# Nanobody substitutions against ribosome-binding factor A

The surface this nanobody covers is a stretch of helix, the loop that follows it and the edge of a strand, mixing hydrophobic and polar patches with several basic side chains. It belongs to ribosome-binding factor A from a candidate division Zixibacteria bacterium. All structures here are computed, as is every judgment that a substitution strengthens, weakens or preserves binding.

Target sequence: MREFSRKDRLSDQIKRETADILQNVLKDPRIGFVTITDVELTNDLRYAKIFYSVLGDESEKAQTGKALSNSLGVIQSELARRLNIRKAPLISFHLDTSAEYGAKMEKLFKKIEEERNERDDEGNSSRE

Starting nanobody: EVQLVESGGGLVQAGGSLRLSCVASGITSDFDNAAWYRQPPGNERDWVATIYGEQTFYADSVKGRFTVSRDNAKNTLYLQMNSLEPEDTATYYCWDGEDKIWGQGTLVTVSS

The predicted pose of the binder on its target:
């Protein structure tokens, strides 16, 4: 019954609420291409690392990072409004390069699959 | 009874300054996680500034002109507003993140 720890439930909520805040509260077009990929909480629930991915070159990644930094205060306050805990964890944003590589590889595999077009290999399709 | 009371609003000429105060009563708050928001007439409430621990954060539209601070001995959160512009006209609200309560607001009107 304790398979979902309080830390896991809070991490999931922070992930969902942060995504909503970026989309519906900030309304900053530079943030519109951001995906929240993971949230890592400390065991005492005081600090949260929020990982995000951006599809784009290094200039776009830097611009997005600056926009997130500039919005950190509003995100911090909005999370505190939404989380059912007395003191929301202090957040920080971190670029998630592993999600970029995974997406890149998936696109490559889809392209190869389309070029072969008749490879009904069920073993590959079930590997997600 | 827990409440936040803003004060210091009023009418000011463009280029002028005001200092808003937000006093907490009935709560034990050091404003360790607190914010100022504003609601321009007929518009949604917009974020202005946040204080979290020793860090401060500002909306781009007010950065360099506004300063958030606190005085824990007086249980008070402040917003110093300099170089005011007509677009700063709004009702300003303080918010305490620990107790998740809003003040009732103080009106700031900046005339051109």
């Amino acid at each position: 019954m304790r398979e979902f720890s309080r830390k896991d439930r809070l991490s999931d909520q922070i992930k969902r609420e942060t995504a909503d805040i970026l989309q519906n509260v900030l309304k900053d077009p530079r943030i519109g291409f951001v995906t929240i990929t993971d949230v890592e909480l400390t065991n005492d629930l005081r600090y949260a690392k929020i990982f995000y991915s951006v599809l784009g070159d290094e200039s776009e990644k830097a611009q997005t990072g600056k926009a997130l930094s500039n919005s950190l205060g509003v995100i911090q306050s909005e999370l505190a409004r939404r989380l059912n805990i007395r003191k929301a964890p202090l957040i920080s944003f971190h670029l998630d390069t592993s999600a970029e590589y995974g997406a890149k590889m998936e696109k490559l595999f889809k392209k190869i699959e389309e070029e072969r077009n008749e490879r009904d290999d069920e073993g590959n399709s079930s590997r997600e | 009874e827990v409440q936040l009371v803003e004060s210091g609003g009023g009418l000011v000429q463009a280029g002028g300054s005001l200092r808003l105060s937000c006093v907490a009563s009935g709560i034990t708050s050091d404003f360790d996680n607190a914010a100022w928001y504003r609601q321009p007439p007929g518009n949604e409430r917009d974020w202005v500034a946040t204080i979290y621990g020793e860090q401060t954060f500002y909306a781009d539209s007010v950065k360099g002109r506004f300063t958030v601070s606190r005085d824990n001995a007086k249980n008070t959160l402040y917003l110093q507003m300099n170089s005011l512009e007509p677009e700063d006209t709004a009702t300003y609200y303080c918010w305490d993140g620990e107790d998740k309560i809003w003040g009732q607001g103080t009106l700031v009107t900046v005339s051109s």

Residues are numbered sequentially along each chain, without an antibody numbering scheme. The starting design is the first lead, and each candidate is built from and compared with the current lead.

## Asparagine in place of Tyr52

The model predicts impaired binding with asparagine in place of Tyr52. This CDR2 tyrosine rests against target Gln76 and Leu90 and hydrogen-bonds to the backbone of Ala88 and Leu90. The candidate has no reliable pose, perhaps because asparagine lacks the ring's surface and reach.

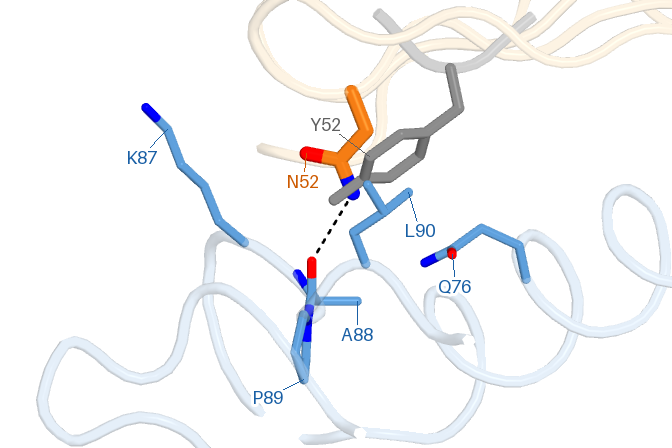
Asparagine in place of Tyr52 near target Gln76, Ala88 and Leu90, with the old side chain gray, the new one orange and target residues blue. Dashes in these pictures mark polar contacts in a single prediction; the text counts only contacts that most of the models share.

## Aspartate in place of Ala35

With aspartate in place of Ala35, the binder is predicted to bind more loosely. The CDR1 alanine only grazes target Ser77, and the candidate cannot be placed with confidence. A larger, charged group may be hard to accommodate so close to the helix.

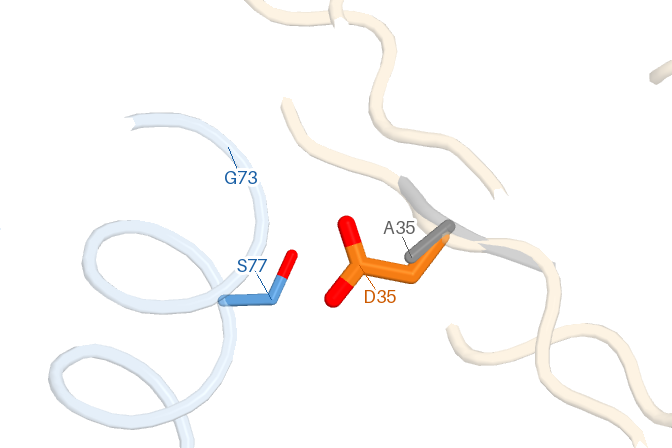
Aspartate in place of Ala35, overlaid on the earlier pose beside target Gly73 and Ser77.

## Arginine in place of Gln55, isoleucine in place of Trp95

For arginine in place of Gln55 together with isoleucine in place of Trp95, the computed verdict is strongly favorable. In CDR2, glutamine hardly reaches target Leu90, whereas arginine lies against it, plausibly using its long aliphatic stem. In CDR3, isoleucine keeps tryptophan's contact with target Arg81 but gives up Ala80. The gain cannot be divided between the two, and both carry forward into the new lead.

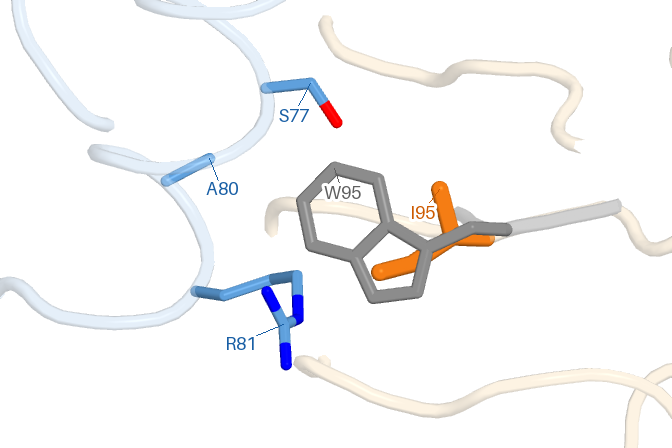
Isoleucine in place of Trp95, with target Ser77, Ala80 and Arg81.

## Aspartate in place of Thr28

Carrying aspartate in place of Thr28, the binder is predicted to bind about as well as the current lead. The CDR1 threonine just brushes target Arg86, and aspartate makes no lasting contact, so it seems too peripheral to exploit that positive charge. Thr28 stays.

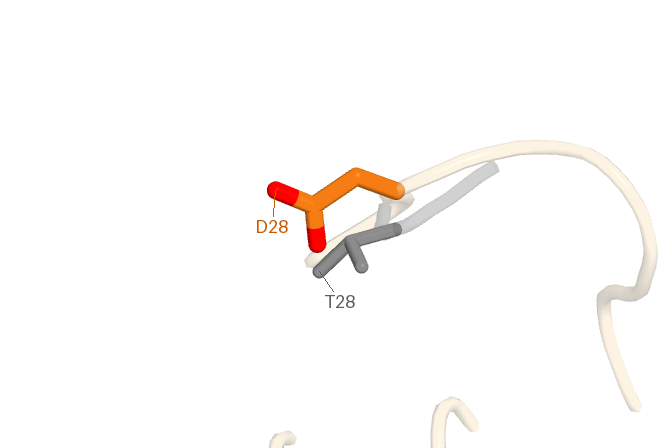
Aspartate in place of Thr28, with no target residue close enough to draw.

## Serine in place of Thr50, tryptophan in place of Lys100

Checked in silico, serine in place of Thr50 with tryptophan in place of Lys100 looks like a major downgrade. In the lead, Thr50 of CDR2 sits against target Gly73 and hydrogen-bonds to its backbone, while Lys100 of CDR3 bonds to the backbone of target Ala80, Leu83 and Ile85. Serine drops a methyl group, tryptophan removes the amine, and no dependable pose emerges. This candidate cannot separate their effects.

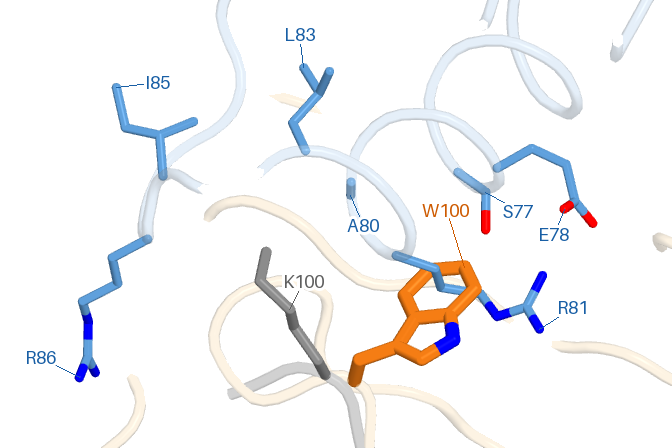
Tryptophan in place of Lys100, overlaid on the earlier pose near target Ala80, Leu83 and Ile85.

## Tyrosine in place of Arg55

Tyrosine in place of Arg55 pushes predicted binding sharply downward. Arginine's contact with target Leu90 gives way to an uncertain pose. A ring could in principle suit leucine, so the flexibility or charge of arginine may matter here.

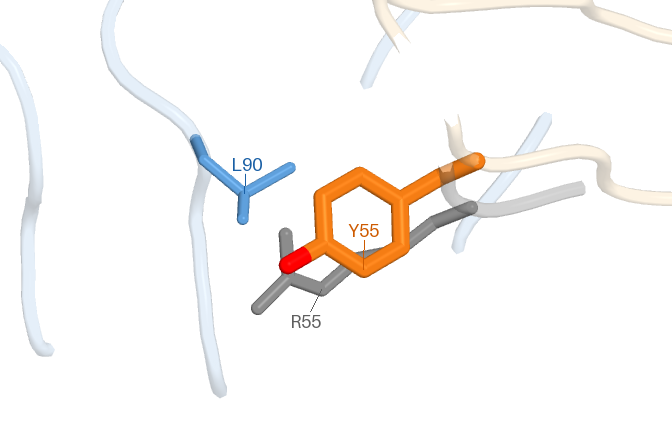
Tyrosine in place of Arg55, beside target Leu90.

## Glutamate in place of Arg55

The model reports greatly impaired binding for glutamate in place of Arg55, and cannot settle on a pose. Glutamate is shorter and oppositely charged, so it may cover target Leu90 poorly. That contact alone does not show whether length or charge matters more.

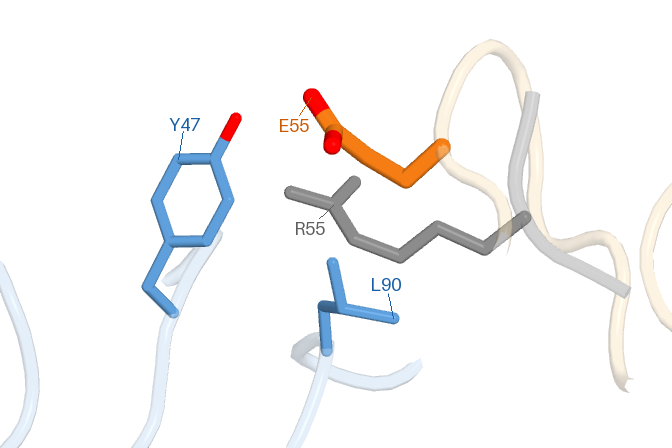
Glutamate in place of Arg55, with target Tyr47 and Leu90.

## Tryptophan in place of Phe57

With tryptophan in place of Phe57, the binder is expected to bind tighter. Both rings lie against target Leu72 and Gly73. Glycine leaves the helix surface open to a flat side chain, and the broader indole may cover it more fully. This CDR2 substitution joins the current lead.

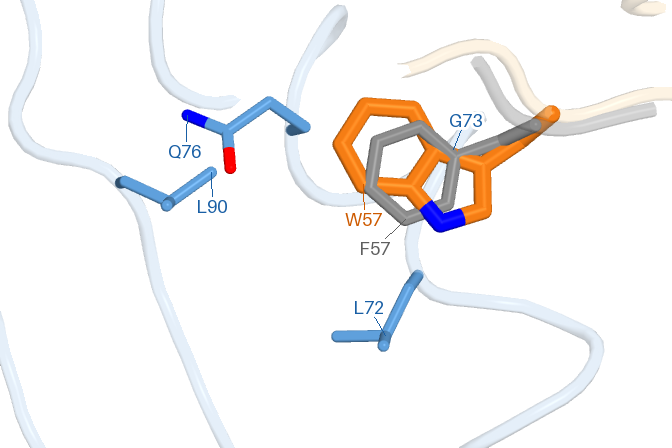
Tryptophan in place of Phe57, near target Leu72, Gly73, Gln76 and Leu90.

## Tryptophan in place of Lys100

For tryptophan in place of Lys100 alone, the computed verdict is strongly unfavorable, with no trustworthy pose. Lysine's amine is well suited to the backbone carbonyls of target Ala80, Leu83 and Ile85, where the helix ends, and a bulky indole probably cannot reproduce those bonds. This substitution could by itself account for the earlier paired result, leaving serine at binder position 50 unresolved.

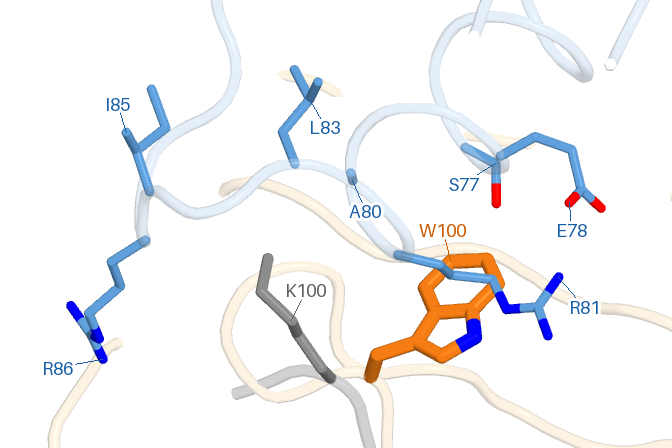
Tryptophan in place of Lys100, overlaid on the earlier pose among target Ala80, Arg81, Leu83 and Ile85.

## Tyrosine in place of Trp57, aspartate in place of Glu98

Carrying tyrosine in place of Trp57 and aspartate in place of Glu98, the binder is predicted to fall far below the current lead. Tyrosine still meets target Leu72 and Gly73. In CDR3, Glu98 forms salt bridges with target Arg86 and Lys87, while the shorter aspartate touches both but bridges only to Lys87. That lost bridge may contribute, though neither substitution is isolated here.

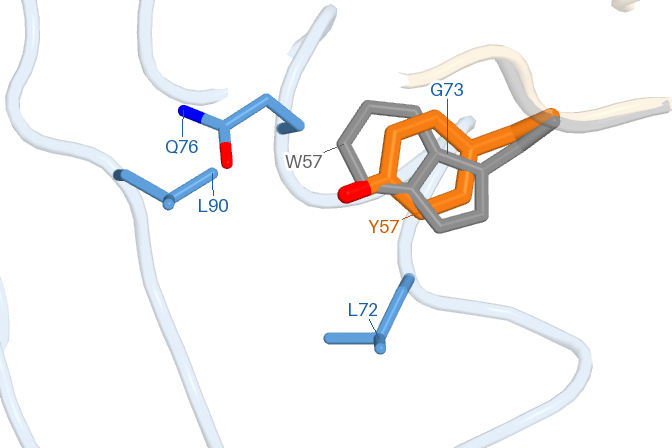
Tyrosine in place of Trp57, beside target Leu72 and Gly73.

## Glutamine in place of Tyr52

In silico, glutamine in place of Tyr52 looks like a large downgrade. In the current lead, tyrosine contacts target Gln76, Pro89 and Leu90 and keeps its backbone bonds to Ala88 and Leu90. Glutamine reaches farther than asparagine, yet the pose is again unreliable, suggesting that an amide cannot stand in for the phenol.

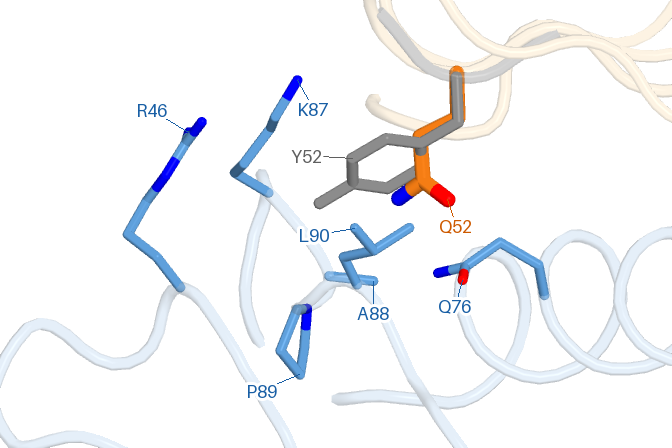
Glutamine in place of Tyr52, overlaid on the earlier pose near target Gln76, Ala88, Pro89 and Leu90.

## Aspartate in place of Tyr52

Aspartate in place of Tyr52 drives modelled binding steeply downward, leaving no credible pose. Despite the basic target residues nearby, a short carboxylate seems a poor exchange for a ring that fits against target Pro89 and Leu90.

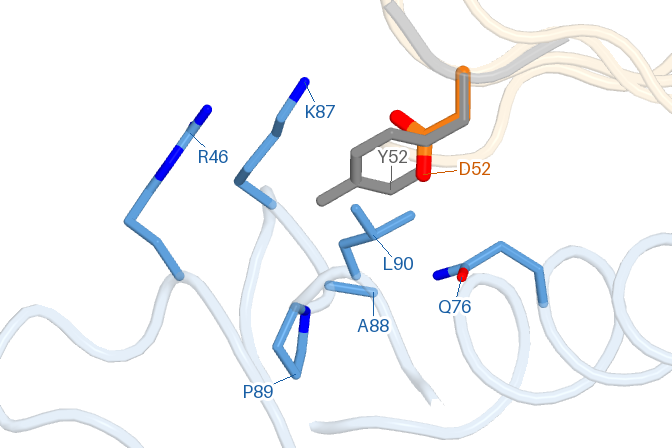
Aspartate in place of Tyr52, overlaid on the earlier pose near target Arg46, Lys87, Pro89 and Leu90.

## Glycine in place of Asp99

The model predicts severely impaired binding with glycine in place of Asp99. This CDR3 aspartate forms a salt bridge with target Arg86, and the candidate has no well-defined pose. Glycine removes the charge and may also loosen the loop between binder Glu98 and Lys100.

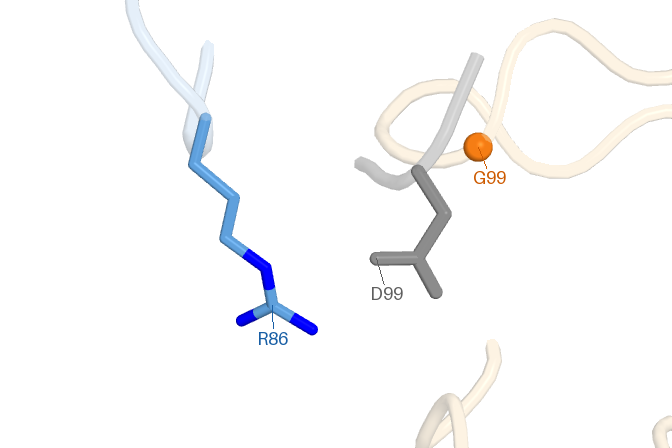
Glycine in place of Asp99, overlaid on the earlier pose beside target Arg86.

## Asparagine in place of Ala35

With asparagine in place of Ala35, the binder is predicted to bind much more loosely. Asparagine hydrogen-bonds to target Ser77, which alanine only skims, but the pose shifts. Binder Asn33 gains packing and hydrogen bonds with Ser77, while binder Tyr37 loses its own hold on that serine and binder Asp32 loses its salt bridge to target Lys87. Together with the aspartate result, this suggests little room at position 35: new bonds come at the expense of existing ones.

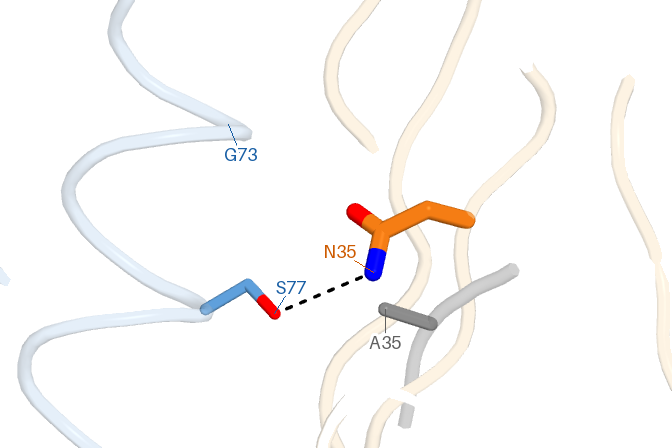
Asparagine in place of Ala35, with target Gly73 and Ser77.

## Leucine in place of Thr50

For leucine in place of Thr50, the computed verdict is heavily unfavorable, and placement on the target becomes uncertain. Leucine has no hydroxyl to bond with the backbone of target Gly73, and its bulk may crowd the helix.

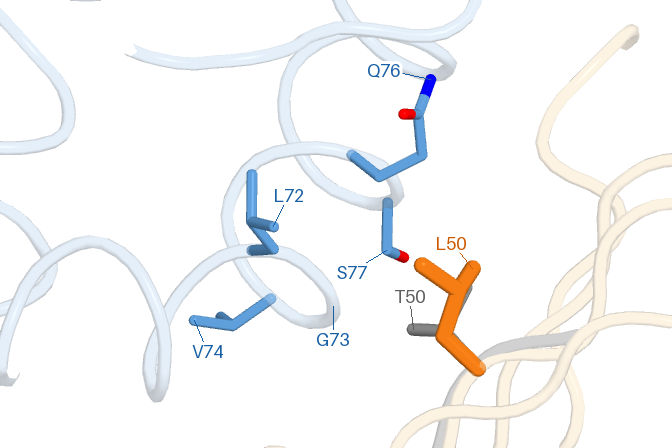
Leucine in place of Thr50, overlaid on the earlier pose near target Gly73, Val74 and Ser77.

## Serine in place of Tyr52

Carrying serine in place of Tyr52, the binder is predicted to be far weaker than the current lead, without a convincing pose. Serine keeps a hydroxyl, but probably holds it too far from the backbone of target Ala88 and Leu90, and offers little packing surface.

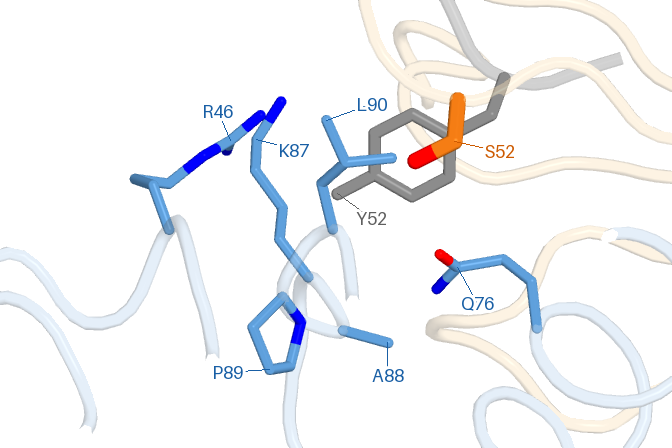
Serine in place of Tyr52, near target Gln76, Ala88, Pro89 and Leu90.

## Tyrosine in place of Trp57

Checked in silico, tyrosine in place of Trp57 alone looks like a substantial downgrade. Both residues touch target Leu72 and Gly73, so the contacts do not explain the drop, though a smaller ring and an added hydroxyl may fit less well. Since this substitution suffices for a large predicted loss, the earlier pair says little about aspartate at binder position 98.

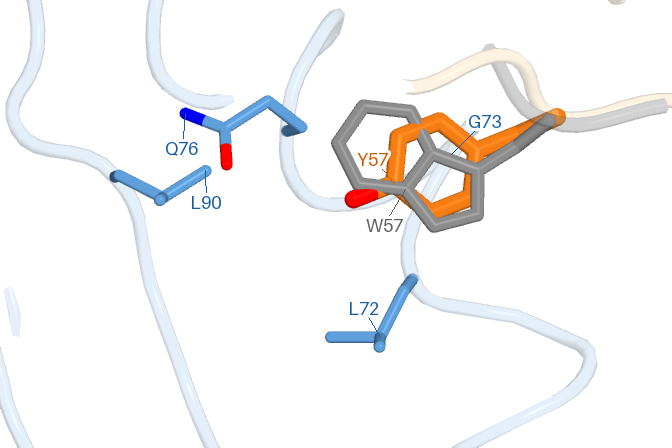
Tyrosine in place of Trp57, with target Leu72, Gly73, Gln76 and Leu90.

## Phenylalanine in place of Tyr52, aspartate in place of Trp57

Phenylalanine in place of Tyr52 with aspartate in place of Trp57 sends predicted binding far downward, and no pose is secure. Phenylalanine keeps the ring but lacks the hydroxyl for bonding to the target backbone, while aspartate brings charge to the patch at target Leu72 and Gly73. Either could be responsible, so the hydroxyl's own value remains untested.

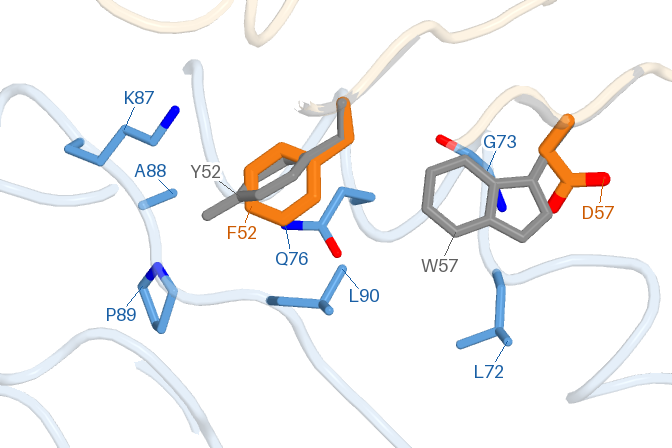
Phenylalanine in place of Tyr52 and aspartate in place of Trp57, overlaid on the earlier pose near target Leu72, Gly73, Ala88 and Leu90.

## The resulting design and what the target wants

The best design overall carries arginine in place of Gln55, tryptophan in place of Phe57 and isoleucine in place of Trp95. It is predicted to bind far better than the start, with a confidently modelled interface.

Final nanobody: EVQLVESGGGLVQAGGSLRLSCVASGITSDFDNAAWYRQPPGNERDWVATIYGERTWYADSVKGRFTVSRDNAKNTLYLQMNSLEPEDTATYYCIDGEDKIWGQGTLVTVSS

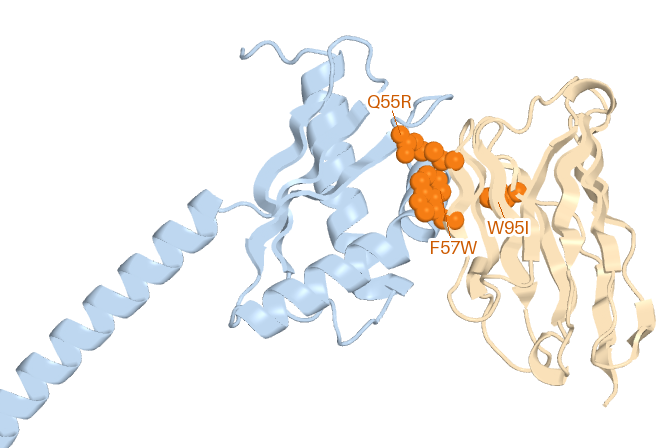
The whole final complex, with the target pale blue, the binder pale orange and the side chains that differ from the start as orange spheres.

The predictions favor large aromatics in CDR2: Tyr52 against target Gln76, Pro89 and Leu90, with backbone bonds to Ala88 and Leu90, and Trp57 over target Leu72 and Gly73. Beside them, they favor the small, hydrogen-bonding Thr50 and the long Arg55, whose predicted gain came jointly with Ile95.

Along the target's basic loop, the favored design is acidic, with binder Asp32 and Glu98 pairing with Lys87, and Glu98 and Asp99 with Arg86. Binder Lys100 supplies an amine for the backbone at the helix end. Framework residues complete the interface, though none was varied: Tyr37 bonds to target Ser77 and Glu78, Trp47 covers Gly73 and Val74, and Trp102 joins Ile95 against Arg81.

On the binder, the predictions argue against smaller polar residues at 52, aspartate or asparagine at 35, leucine at 50, tyrosine or glutamate at 55, tyrosine at 57, glycine at 99 and tryptophan at 100. They favor keeping the existing backbone bonds and salt bridges over adding a hydrogen bond that shifts the pose.